Minibinder design against DnaA

The target is the chromosomal replication initiator protein DnaA.

Target sequence: MYAKLLNNLETLKLEKMYSYIPNYLDTVVKEGTSVLDALVHLTDKEIAYKNEMASKIQITVAGFPFVKRAEHYDYDFQPSVNKTQIKDLCSLRFIENKENILFYGTPGVGKTHLATAIGVEAASKRYLTYFITCHDLIQNLRKAYDENLLEARLKHYNKYRLLIIDEIGYLPIDQLGANLFFQLITKRYEHNSTIITTNQPFSKWGDVFSDVTLANAILDRLLHHSHIVKIIGPSYRTKDVYELI

Starting binder: MRFEELQFALAEAIEEFQKSRSSGKVSDEPFELLDEIVDVVANYGDDDDDFLKKLSKLAKKLLSELSQ

All structures and binding effects described here are computed; none has been measured.

1. R21→E is predicted to stabilize the complex and becomes the parent. On binder helix 1, the arginine only rests against target N140. Glutamate hydrogen-bonds to target Y130, N140 and Y157 and touches I132, while binder Q18 gains a bond to the backbone of target F131. The carboxylate probably suits this patch because it accepts hydrogen bonds from tyrosine hydroxyls.

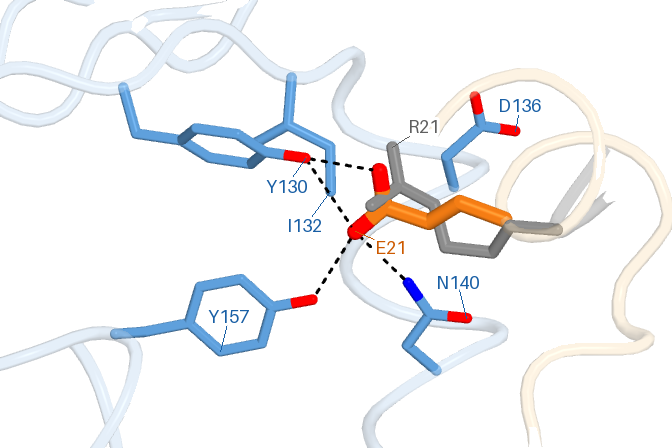
R21→E with target Y130, N140 and Y157, showing the old side chain in gray, the new in orange and target residues in blue. These views use one predicted model apiece and draw its polar contacts as dashes; only those that persist from model to model count as bonds in the text.

2. V41→I scores level with the parent and is not kept. This helix 2 position already meets target I57 and Q58. Isoleucine also reaches target V61, but the extra methyl group brings no evident benefit.

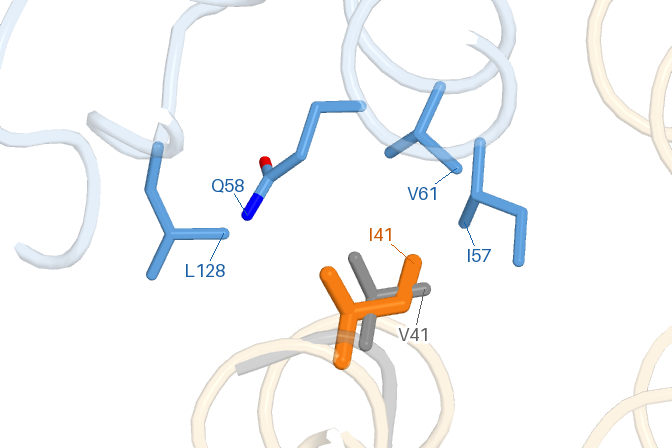
V41→I beside target I57, Q58 and V61.

3. A11→Q leaves predicted binding essentially unchanged, so the parent stays. Alanine on helix 1 only grazes target T60, whereas glutamine lies against it. Restraining a flexible polar side chain may cost about as much as that contact returns.

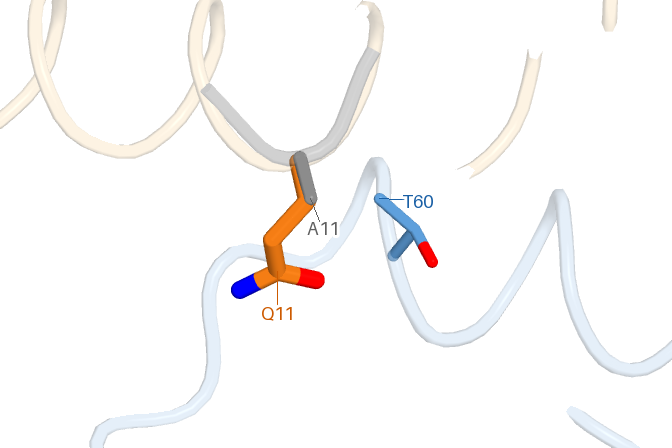
A11→Q next to target T60.

4. F3→L/I14→L underperforms in silico and is dropped. On helix 1, F3 spans target M53, K56 and I57; leucine keeps M53 but trades the others for Y49. Either residue at binder position 14 touches target V61. Binder L52 and L55 also lose target M53 and I57, respectively. Poorer coverage of this hydrophobic patch is a plausible cause, though neither change is tested alone.

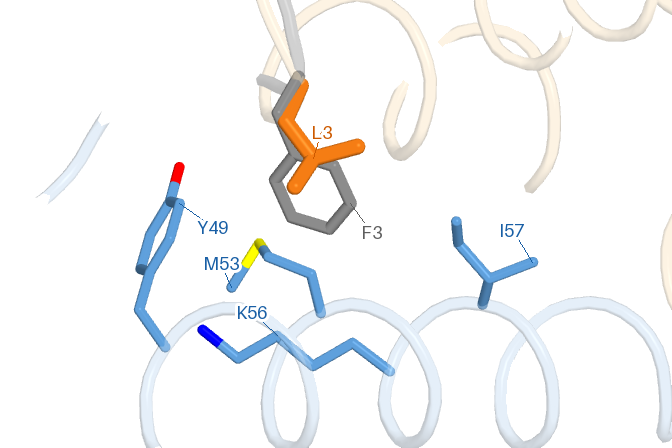
F3→L among target Y49, M53, K56 and I57.

5. D35→R is strongly disfavored by the calculation and is discarded. The helix 2 aspartate hydrogen-bonds to target H156 and forms a salt bridge with K159. The variant cannot be placed reliably, so its contacts are unknown, but arginine presumably replaces attraction to that lysine with repulsion.

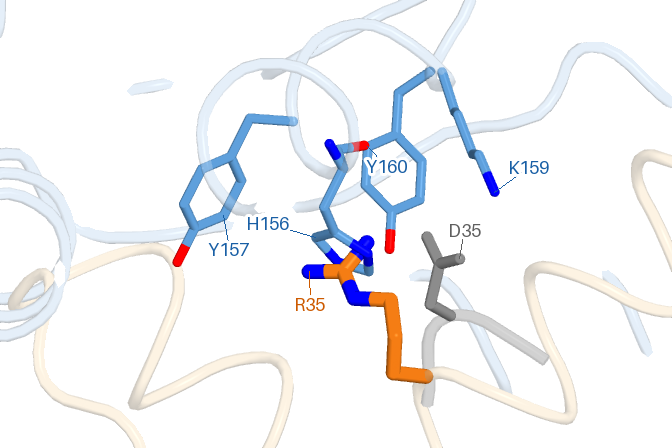
D35→R, overlaid on the parent's pose, with target H156 and K159.

6. E21→H/V38→F scores far below the parent, which stands. Binder H21 retains a hydrogen bond to target N140 but gives up those to Y130 and Y157. On helix 2, F38 keeps valine's contacts with target L128 and Y160 and adds V61, while binder Q7 and L10 lose packing against target K56 and T60. The lost bonds, the added bulk or both could be responsible.

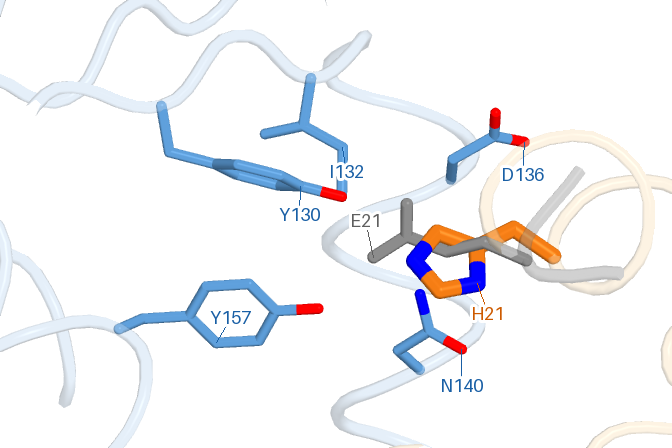
E21→H with target Y130, N140 and Y157.

7. Q18→K/L34→F is expected to be a stronger binder, and both changes carry forward. On helix 1, lysine keeps the hydrogen bond to the target F131 backbone and exchanges the one to G63 for one to Y130. On helix 2, phenylalanine retains target H156 and also meets Y130. Fuller engagement of that tyrosine may explain the gain, though the credit cannot be divided. The gain comes despite binder E21 losing its bonds to target N140 and Y157 and lying near the like-charged D136.

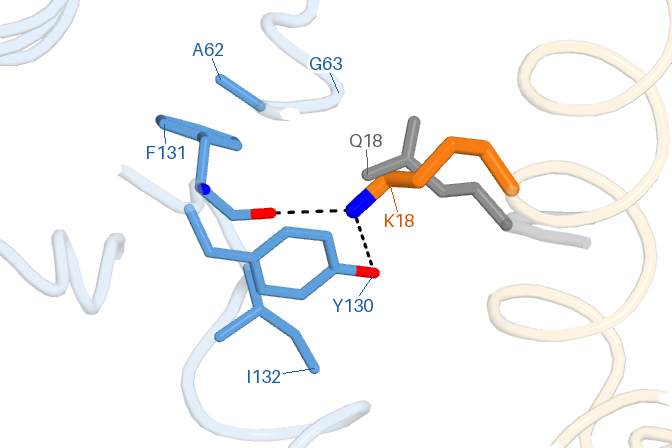
Q18→K near target G63, Y130 and F131.

8. D48→Y/E65→N outperforms the parent in silico and replaces it. Neither original helix 3 residue touches the target consistently, nor does N65. Y48, however, lies against target K50 and M53, and binder F34 and I37 gain contact with target V61. The ring probably extends the nonpolar interface, although a contribution from removing the charge at position 65 cannot be excluded.

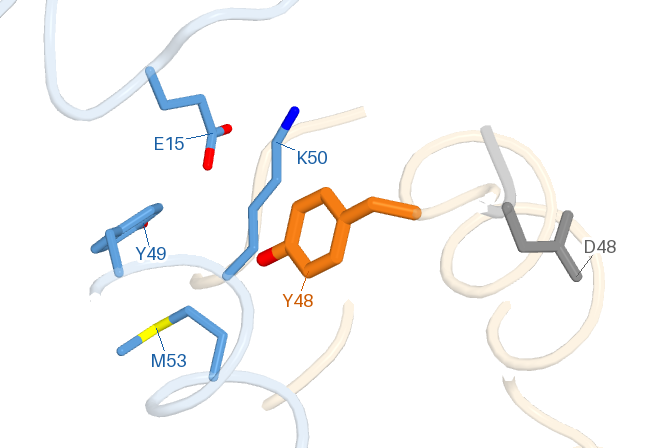
D48→Y with target K50 and M53, the old binder overlaid on the new pose.

9. A42→Q/K54→E is predicted to destabilize the complex greatly and is set aside. Alanine on helix 2 sits against target L128, which glutamine scarcely reaches, and binder F34 and I37 lose target V61. A longer polar side chain may fit poorly here. Position 54, on helix 3, has no lasting target contact before or after, so the contacts do not explain any effect of its charge reversal.

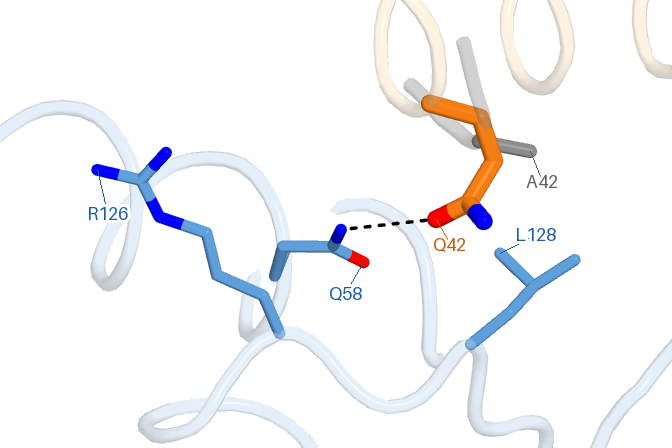
A42→Q beside target Q58, R126 and L128.

10. With A11→T/V38→D, the calculation shows no clear preference, and the parent remains. Binder T11, like alanine, only brushes target T60. Binder D38 loses target H156 but stays against L128 and Y160, adding a salt bridge to K159 and a hydrogen bond to Y160. These bonds may just repay the cost of partly burying a charge.

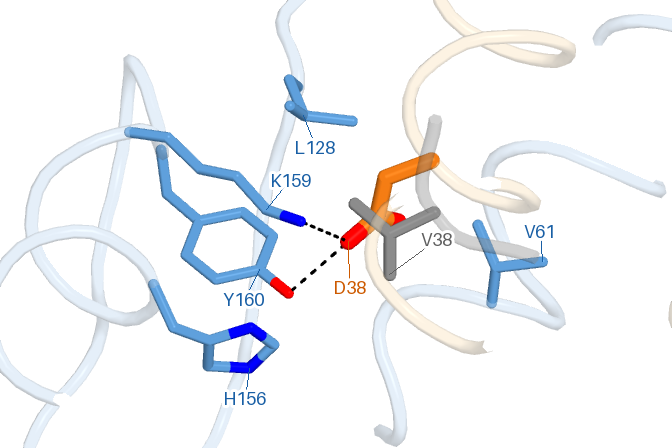
V38→D with target L128, K159 and Y160.

11. E21→N/F51→I is expected to be a much weaker binder and is not adopted. Asparagine bonds to target N140 but leaves Y130 and I132, and binder K18 also loses its bond to target Y130. On helix 3, isoleucine fails to maintain phenylalanine's contacts with target A54 and I57. Two separate patches suffer, and either could account for the decline.

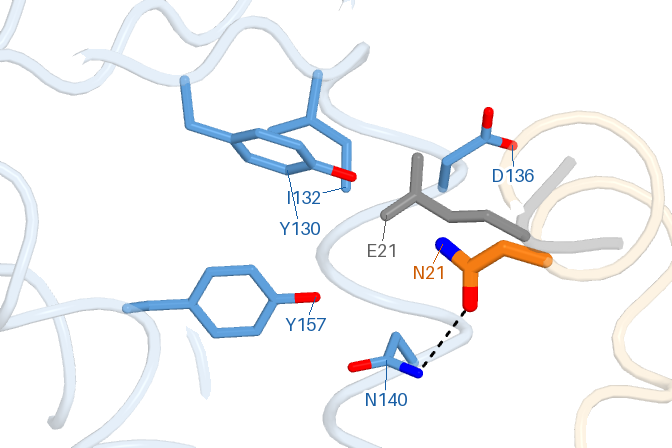
E21→N near target Y130, I132 and N140.

12. Q7→H/V38→D scores about even with the parent and is not retained. Histidine on helix 1 preserves glutamine's hydrogen bond to target T60 and adds packing there. Binder D38 again bonds to target K159 and Y160, but binder D39 loses its own salt bridge to that lysine, suggesting that the neighboring carboxylates compete for one partner.

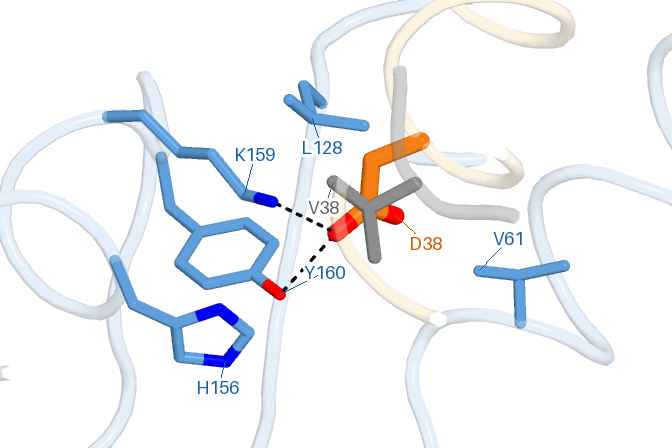
V38→D among target H156, K159 and Y160.

13. A42→Q alone is disfavored by the calculation, leaving the parent in place. Contact with target L128 again fades, while binder I37 and V38 lose target V61 and H156, respectively. Alanine's small size probably lets helix 2 seat closely. The decline is smaller than in variant 9, which suggests that K54→E adds a penalty there.

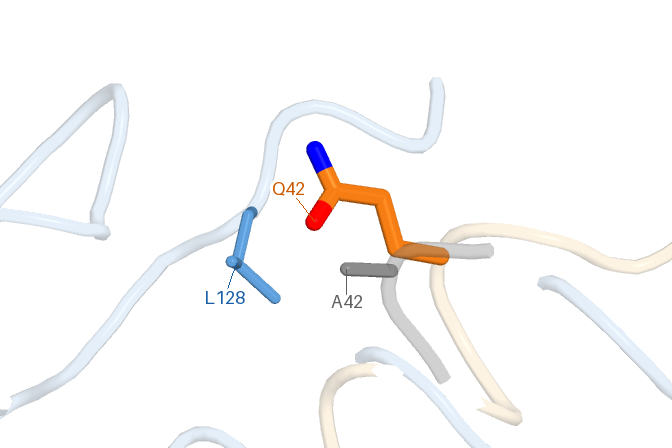
A42→Q next to target L128.

14. S23→E/V38→D makes little difference to predicted binding, and the parent is kept. Serine on helix 1 has no regular partner, and glutamate only skims target Q139. Binder D38 once more pairs with target K159 as binder D39 lets go, and binder S22 loses its hydrogen bond to target D136. Gains and losses appear to balance.

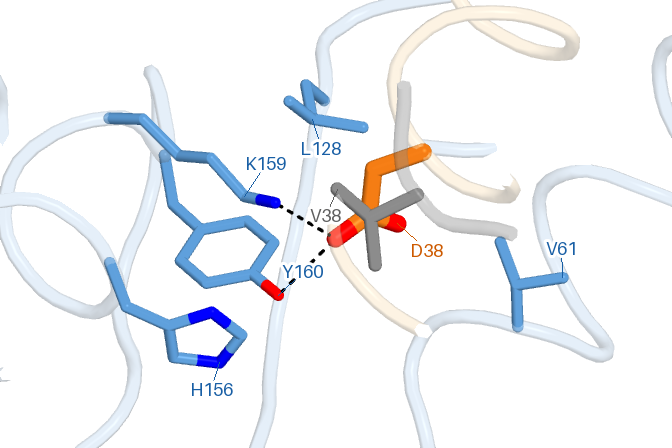
V38→D beside target V61, L128, K159 and Y160.

15. I14→E scores below the parent and is not carried forward. Isoleucine on helix 1 covers target T60 and V61. Glutamate instead meets target G63 and hydrogen-bonds to Y130, while binder K18 loses those same contacts. The change seems to sacrifice nonpolar packing merely to take over a neighbor's partners.

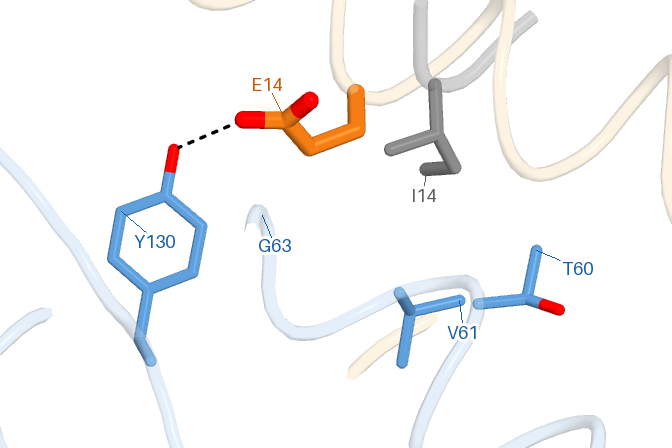
I14→E with target T60, V61, G63 and Y130.

The best design is variant 8, which carries Q18→K/R21→E/L34→F/D48→Y/E65→N. It is expected to be a much stronger binder than the starting design, and its interface is modelled with confidence.

Final binder: MRFEELQFALAEAIEEFKKSESSGKVSDEPFELFDEIVDVVANYGDDYDDFLKKLSKLAKKLLSNLSQ

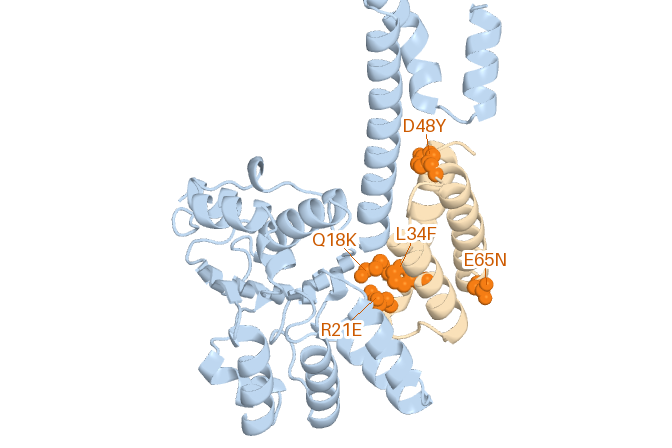
The final complex, with the target in pale blue, the binder in pale orange and side chains that differ from the start as orange spheres.

The predictions favor broad nonpolar coverage of the target helix running from K50 to V61. Binder F3, L10, I14, Y48 and F51 supply much of it, with aromatic rings apparently useful at 3, 48 and 51. Around target Y130, they favor glutamate at binder position 21, together with lysine at 18 and phenylalanine at 34. Of the retained changes, only R21→E is tested on its own. Along binder helix 2, the preference is for an acidic residue at 35, facing target H156 and K159, and a small one at 42, against target L128.

The calculations argue against arginine at binder position 35, glutamine at 42 and glutamate at 14. Less certainly, because the changes come in pairs, they also argue against replacing binder E21, shrinking F3 or F51, enlarging V38 or reversing the charge of K54. Variants with added contacts at binder positions 7, 11 or 41, or with aspartate at 38, show no predicted gain, so a new contact should be weighed against whatever it displaces.